Student: The target is methylated-DNA--[protein]-cysteine S-methyltransferase from Corynebacterium.

Target sequence: MLAHSTYTSPTGNYILCAHNDSVCGIWRDEQAPKKHLTQATANPNHPTLKNLSTWLDKYFAGENPDPTTLKLQLEGTSFQLLVWEELLTIPYGHTESYGAIARRVAKRVGKPNMSAQAIGGAVGKNPISIVIPCHRVVGAKGQLTGYAGGIATKQWLLEHEHKHGFTT

Starting nanobody, numbered sequentially along the chain: QVQLQESGGGLVQAGGSLRLSCAASGSVSGFNSMGWYRQAPGKQRELLASILKGYPIIYADSVKDRFTISRDNAKNTVYLQINSLKPEDTAVYYCNSRVTDPDGILVDYWGQGTQVTVSS

Modelled complex:
């Protein structure tokens, strides 16, 4: 059973989505997949969505809430899941390059190398913004090359984490 | 150092089931995830299922309704129950452990693999 709610943040409004008792989506409201919007029931009192809202409250207050307190449901190709799992390992206040992620994924599947563009594609399809920290992926020289929620949001999130990163 | 030992592979008829085991030994502090992969001849190694630190559990779309990953923390062992096996599931199945060392560097450990062969 799909449920959704709206979360208001300093970076704009997000659609939060749960499948049964697990988080399955966090998108900017203009980026939410049409399937999830049409199939989900608005339920702001859903326990999973309330827990997620509390987690986001802590994040935007400058804390580093532990993502393992959330039940996540990730569905995708083996490649997408490998990439999203790599994103979860990037610490708060830190960044990784697309190339570094590509090298780690290539090693896990037994390939000599892998394109950073393929990594970028999977990063851009991240279904659970902020909790899976695709905003922490940057170009080799720190370039903010893209973000599904817009580069201004990505920059805000990185600056937010940098500002508060020494308290955690 | 983490050492991984897989077991439970073998020959099974199509439609059958196996339970793969992966026993972990050594230092597990900073443990990030344990997962199962497979590699068929001539194919790339693919992620099937993973148990991340804490919760959640991840399943690849190709196996999500037939395979179940679980963990027994007392035995420091991760299992993969593989049901409704098809000849296409024939592969070497590998256990992987991902551990963050004290410097924050993520290190992968791999088992030697266990062969699963599904006959028609």
């Amino acid at each position: 059973m799909l449920a959704h709610s709206t979360y208001t943040s300093p970076t704009g409004n997000y659609i939060l989505c749960a499948h049964n008792d697990s988080v399955c989506g966090i998108w900017r409201d203009e980026q939410a997949p049409k399937k999830h919007l049409t199939q989900a029931t608005a339920n702001p009192n859903h326990p999973t969505l309330k827990n997620l809202s509390t987690w986001l409250d802590k994040y935007f207050a400058g804390e580093n809430p532990d993502p393992t307190t959330l039940k996540l449901q990730l569905e995708g190709t083996s490649f997408q899941l490998l990439v999203w799992e790599e994103l979860l390992t990037i610490p708060y206040g830190h960044t990784e390059s697309y190339g570094a992620i590509a090298r780690r994924v290539a090693k896990r599947v037994g390939k000599p190398n892998m394109s950073a563009q393929a990594i970028g594609g999977a990063v851009g399809k991240n279904p659970i913004s902020i909790v899976i920290p695709c905003h922490r992926v940057v170009g080799a020289k720190g370039q903010l090359t893209g973000y599904a929620g817009g580069i201004a949001t990505k920059q805000w999130l990185l600056e937010h984490e940098h500002k508060h990163g020494f308290t955690t | 150092q983490v050492q991984l030992q897989e077991s439970g592979g073998g020959l099974v008829q199509a439609g059958g089931s196996l339970r793969l085991s992966c026993a972990a030994s050594g230092s597990v502090s900073g443990f990030n995830s344990m997962g199962w992969y497979r590699q068929a001849p001539g194919k790339q190694r693919e992620l099937l299922a993973s148990i991340l630190k804490g919760y959640p559990i991840i399943y690849a779309d190709s196996v999500k309704d037939r395979f179940t990953i679980s963990r027994d923390n007392a035995k420091n062992t991760v299992y993969l129950q593989i049901n409704s096996l098809k000849p296409e599931d024939t592969a070497v199945y590998y256990c992987n452990s991902r551990v963050t060392d004290p410097d924050g560097i993520l290190v992968d450990y791999w088992g030697q693999g266990t062969q699963v062969t599904v006959s028609s």

Tutor: All the structures and outcomes we discuss are computed predictions, not laboratory measurements.

Student: The first step is Y55R, in the binder's CDR2, where the tyrosine rests against target K71. What happens?

Tutor: It is predicted to be harmless but no help, so the starting design remains the baseline. The arginine only grazes target T68 and L70. Giving up the tyrosine's contact with K71 apparently costs little.

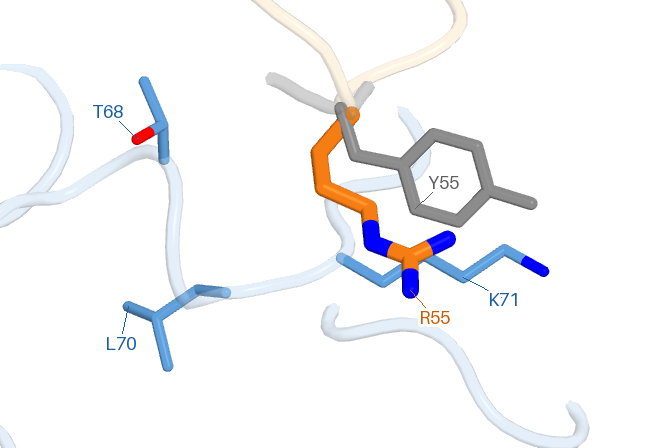
Y55R near target T68, L70 and K71, with the old side chain in gray, the new one in orange and target residues in blue. The close-ups each come from a single predicted structure, whose polar contacts are dashed; some don't hold up in repeat predictions, and the text doesn't count them.

Student: What about I58L? This CDR2 isoleucine packs against target L74 and L81.

Tutor: Predicted binding is stronger, and I58L enters the baseline. Leucine keeps the same partners, while binder K64 now leans on target E75. Moving the branch farther from the backbone may suit this hydrophobic patch, though the contacts alone don't establish that.

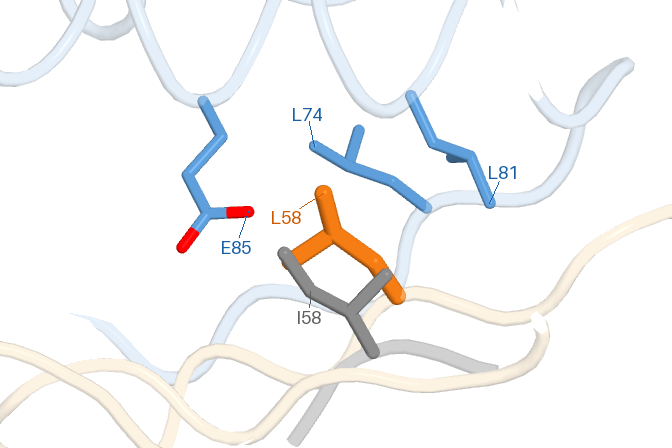
I58L with target L74, L81 and E85.

Student: Also in CDR2, L52 lies against target E85. How does L52D fare?

Tutor: It is predicted to be very harmful, and we keep the leucine. No reliable pose emerges, so there are no new contacts to read. A likely cause is that aspartate brings a negative charge up to the negative E85.

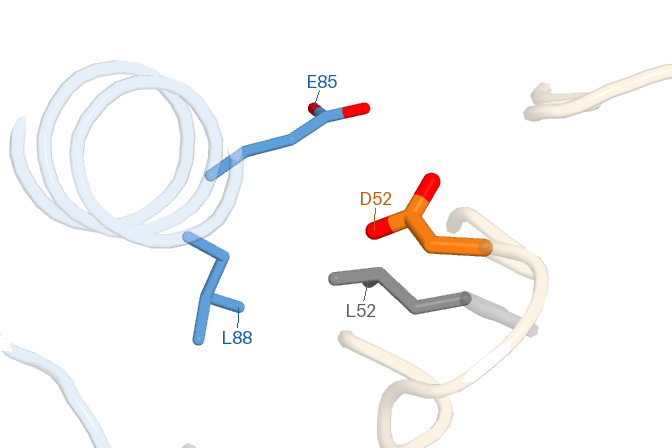
L52D with target E85 and L88.

Student: Next, S50K and L106H come together. S50 in CDR2 hydrogen-bonds to target E85, and L106 in CDR3 touches target T89.

Tutor: The pair is computed to be unfavorable and is dropped. K50 forms a salt bridge with E85 but also approaches the positive target R108, while H106 still touches T89. Repulsion might offset the new bridge, but we can't tell which mutation is responsible.

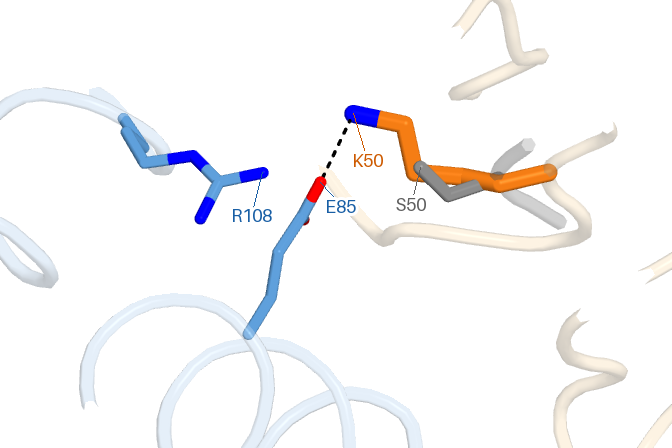
S50K with target E85 and R108.

Student: R98 in CDR3 forms a salt bridge with target E86 and lies against target R108, despite their like charges. What does R98K do?

Tutor: That design is predicted to bind much worse, so arginine stays. The lysine pairs with E85 instead of E86 and remains close to R108. Binder Y37 loses its hydrogen bond to R108, and a new salt bridge from binder D108 to target R108 doesn't make up for the losses. I infer that reaching E86 matters more than simply carrying a positive charge.

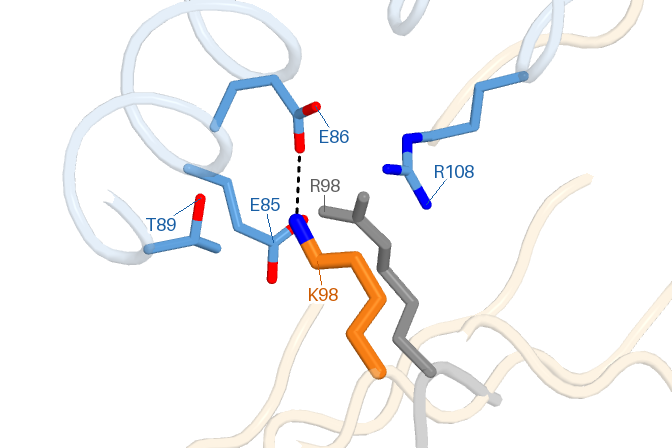
R98K with target E85, E86, T89 and R108.

Student: And I57T? This CDR2 residue makes a backbone-to-backbone hydrogen bond with target L74.

Tutor: It is expected to enhance affinity and joins I58L in the baseline. The backbone bond is unchanged, so the contacts don't explain the gain. Threonine is well suited to strands and more polar than isoleucine, which may help beside the target's strand.

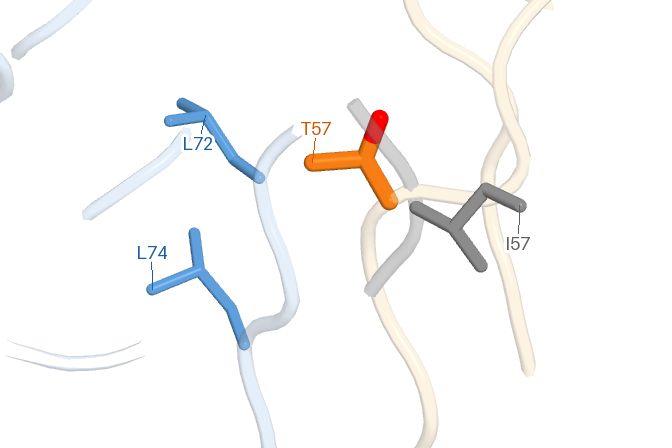
I57T with target L72 and L74.

Student: K53, in CDR2, only brushes target T68. What comes of K53G?

Tutor: It is computed to be neutral, and the baseline keeps lysine. Glycine brushes T68 too. Elsewhere, binder Q44 picks up target V109, while binder W110 leaves target R108. The lysine side chain seems to contribute little here.

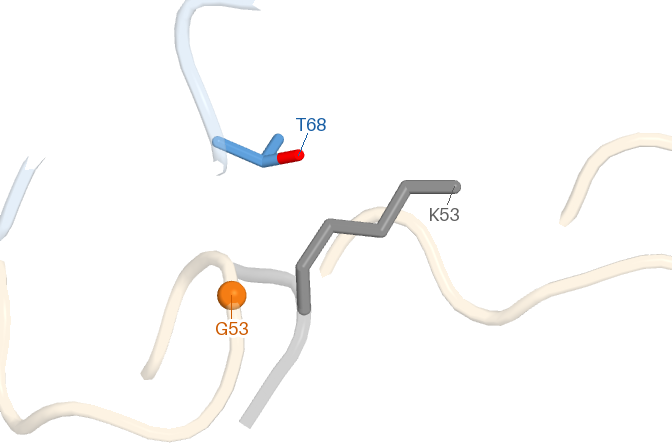
K53G with target T68.

Student: Now K53I with R98L. The lysine has that faint contact with T68, and the arginine has its links to target E86 and R108.

Tutor: Predicted binding is far weaker, and neither mutation is kept. The complex has no trustworthy pose. Leucine can't form a salt bridge or a side-chain hydrogen bond with E86, which makes it a suspect, but K53I is never tested alone.

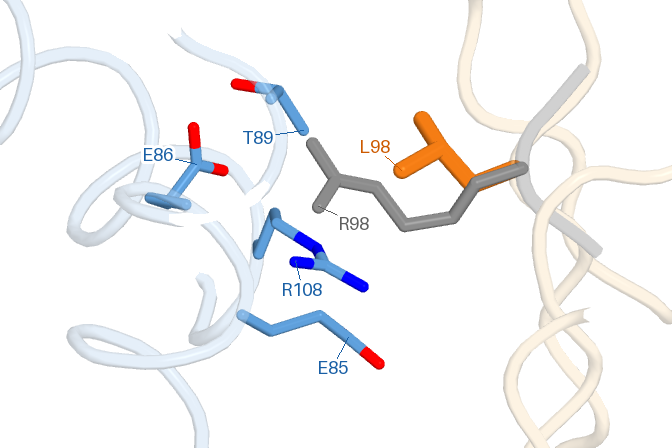
R98L with target E85, E86, T89 and R108.

Student: What about R98Y, again replacing the arginine that bridges to target E86?

Tutor: This one is predicted to be harmless, with no real gain, so the baseline stands. Tyrosine hydrogen-bonds to E86 and packs against E85, E86 and R108. Binder N96 and D108 also engage target R108, through a hydrogen bond and a salt bridge respectively. So the charge appears dispensable when a long side chain still offers E86 a hydrogen bond.

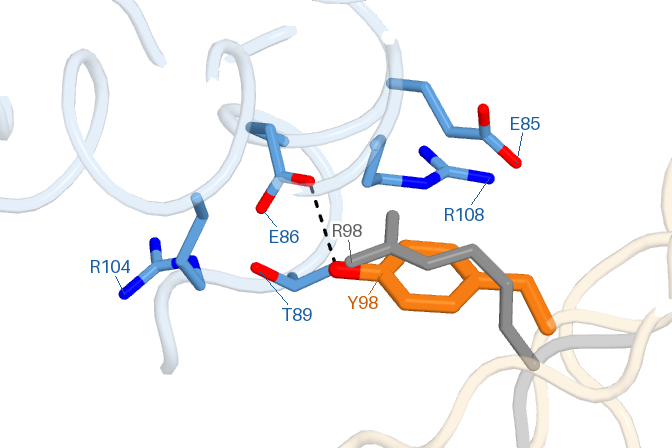
R98Y with target E85, E86, T89, R104 and R108.

Student: L58F puts a ring where the binder's leucine meets target L74 and L81. What is the result?

Tutor: It is expected to reduce affinity, and leucine is retained. The pose shifts, with phenylalanine settling on target S78 and L82 instead. Binder Y37 comes off L82, and binder L47 loses its backbone hydrogen bond to S78. The ring is probably too bulky for the original site.

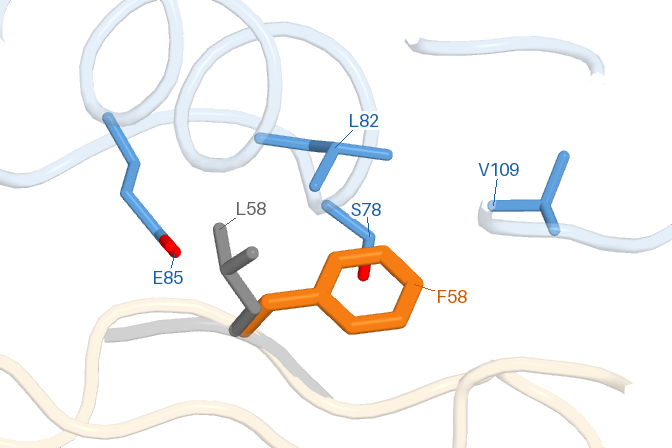
L58F with target S78, L82, E85 and V109, the old binder overlaid on the new pose.

Student: How does R98N compare with the arginine and its contacts to target E86 and R108?

Tutor: It is computed to be highly unfavorable and is discarded. Asparagine just skims target R104 and R108 and misses E86. Binder S33 and Y37 also lose their hydrogen bonds to target E85 and R108, respectively. Asparagine can donate hydrogen bonds, as tyrosine does, but it is probably too short to deliver one to E86.

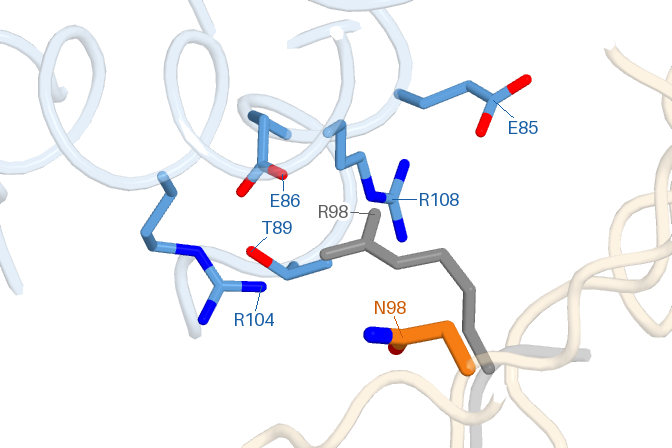
R98N with target E85, E86, T89, R104 and R108.

Student: The binder's D108, in CDR3, makes only glancing contact with the target's R108. What does D108L bring?

Tutor: Predicted binding is much weaker, so the aspartate stays. The binder adopts a different pose, in which the leucine packs against target L74 and E85 and forms a backbone hydrogen bond with L74. The old contact is too faint to explain this. Perhaps the aspartate helps shape CDR3 or balances nearby positive charge.

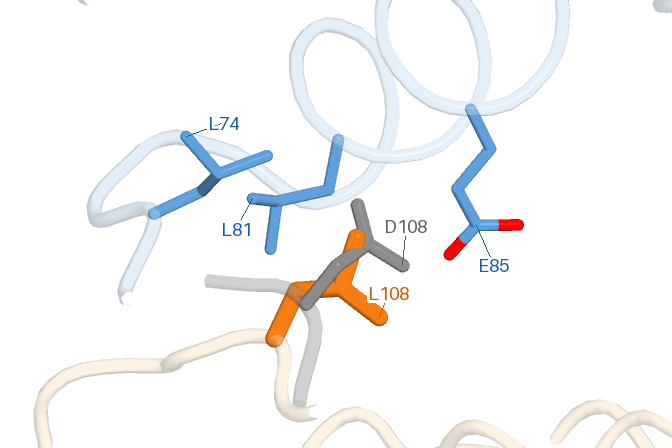
D108L with target L74, L81 and E85, the old binder overlaid on the new pose.

Student: Next are Y55L and P56I, both in CDR2. In the current baseline, Y55 grazes target T68 and P56 grazes target L72.

Tutor: Together they are predicted to be helpful, and both go into the baseline. L55 packs against target T69 and K71 and forms a backbone hydrogen bond with L72. I56 rests on T68 and L72, and binder Y59 gains contact with target Q73. Removing proline's constraint may let CDR2 lie more closely along the target's strand, but the credit belongs to the pair.

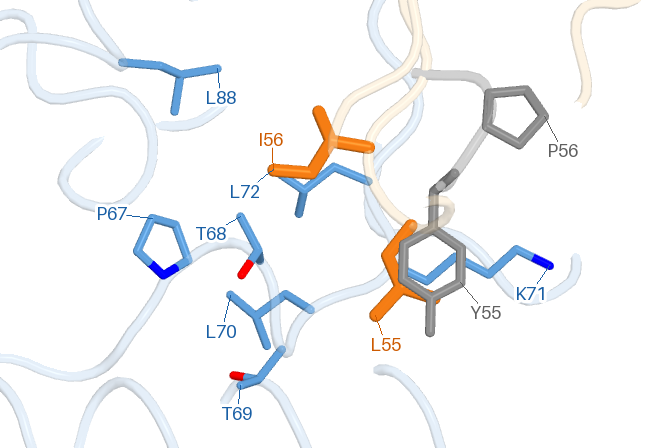
Y55L and P56I with target P67, T68, T69, L70, K71, L72 and L88.

Student: What about L58Q with L106Y? Binder L58 sits on target L74 and L81, and binder L106 on target T89.

Tutor: This combination is expected to reduce affinity sharply, and the baseline is unchanged. Both new residues keep the old partners, but binder S50 loses its hydrogen bond to target E85, while binder N96 and D108 engage target R108. A polar amide against leucines is plausibly costly, although the tyrosine could share the blame.

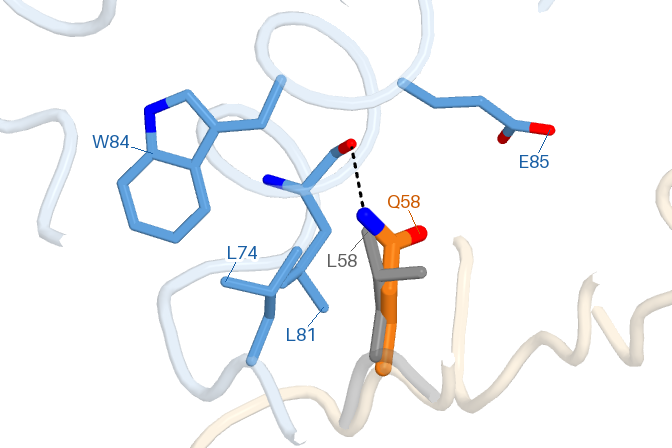
L58Q with target L74, L81, W84 and E85.

Student: By now, binder L52 has no consistent contact with the target. Does L52I matter?

Tutor: Predicted binding is about the same, so we stay with leucine. Isoleucine lightly touches target T68, E85 and L88. Set beside L52D, this suggests that the position tolerates a change of hydrophobic shape far better than a negative charge.

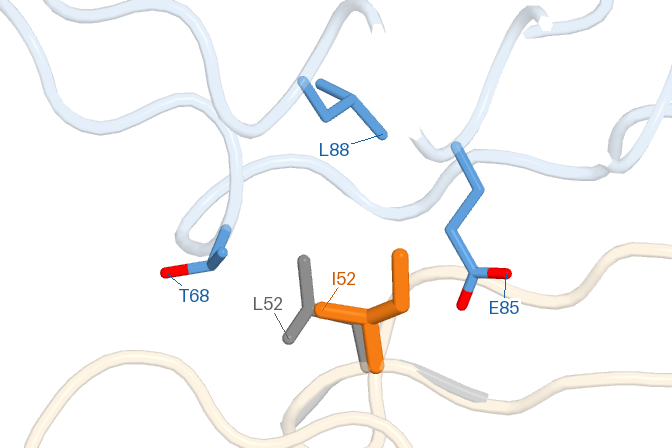
L52I with target T68, E85 and L88.

Student: Then L58V with R98W. The leucine packs against target L74 and L81, and the arginine pairs with target E86 and lies against R108.

Tutor: The design is predicted to bind worse, and neither mutation is carried forward. The pose shifts, and valine leaves L74 to sit on target L81, L82 and E85. Tryptophan covers E86, T89, R104 and R108 but makes no hydrogen bond to E86. Binder L47 also loses its bond to target S78. Valine may be too short, or tryptophan may lack the needed polar contact, and this step can't separate the two.

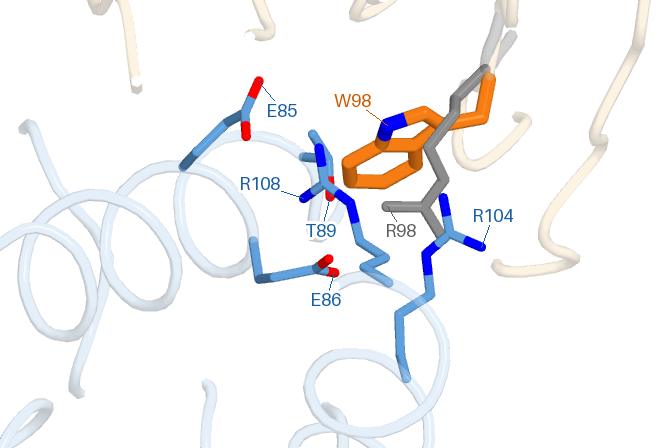
R98W with target E85, E86, T89, R104 and R108, the old binder overlaid on the new pose.

Student: Which design comes out best overall?

Tutor: The one carrying Y55L, P56I, I57T and I58L, all in CDR2. It is predicted to bind much better than the start, with a confidently modelled interface.

Final sequence: QVQLQESGGGLVQAGGSLRLSCAASGSVSGFNSMGWYRQAPGKQRELLASILKGLITLYADSVKDRFTISRDNAKNTVYLQINSLKPEDTAVYYCNSRVTDPDGILVDYWGQGTQVTVSS

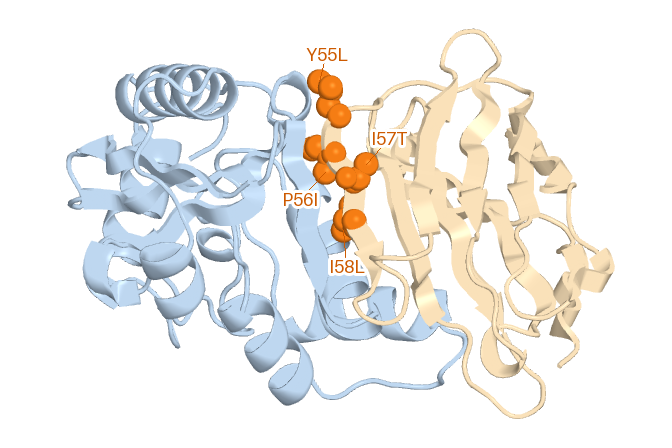
The whole final complex, with the target in pale blue, the binder in pale orange and the side chains that differ from the start as orange spheres.

Student: So what does this target want from a binder?

Tutor: The predictions favor a CDR2 that runs along the target's strand from L72 to G76, held by backbone hydrogen bonds from binder L55, T57, Y59 and D61. They prefer leucine and isoleucine together at binder positions 55 and 56, threonine at 57, and leucine at 58 against target L74 and L81.

On the target's helices, binder Y37 and L47 cover L82, Y37 and R45 hydrogen-bond to R108, and the small, polar S33 and S50 hydrogen-bond to E85. None of these is mutated alone, so their importance is inferred from the structures. Binder position 98 appears to need a long side chain that bonds to target E86, with arginine and tyrosine about equal.

The predictions argue against aspartate at binder position 52, phenylalanine at 58, lysine or asparagine at 98, and leucine in place of the binder's D108. Glutamine or valine at 58, lysine at 50 and leucine or tryptophan at 98 also look risky, though each appears only alongside another mutation.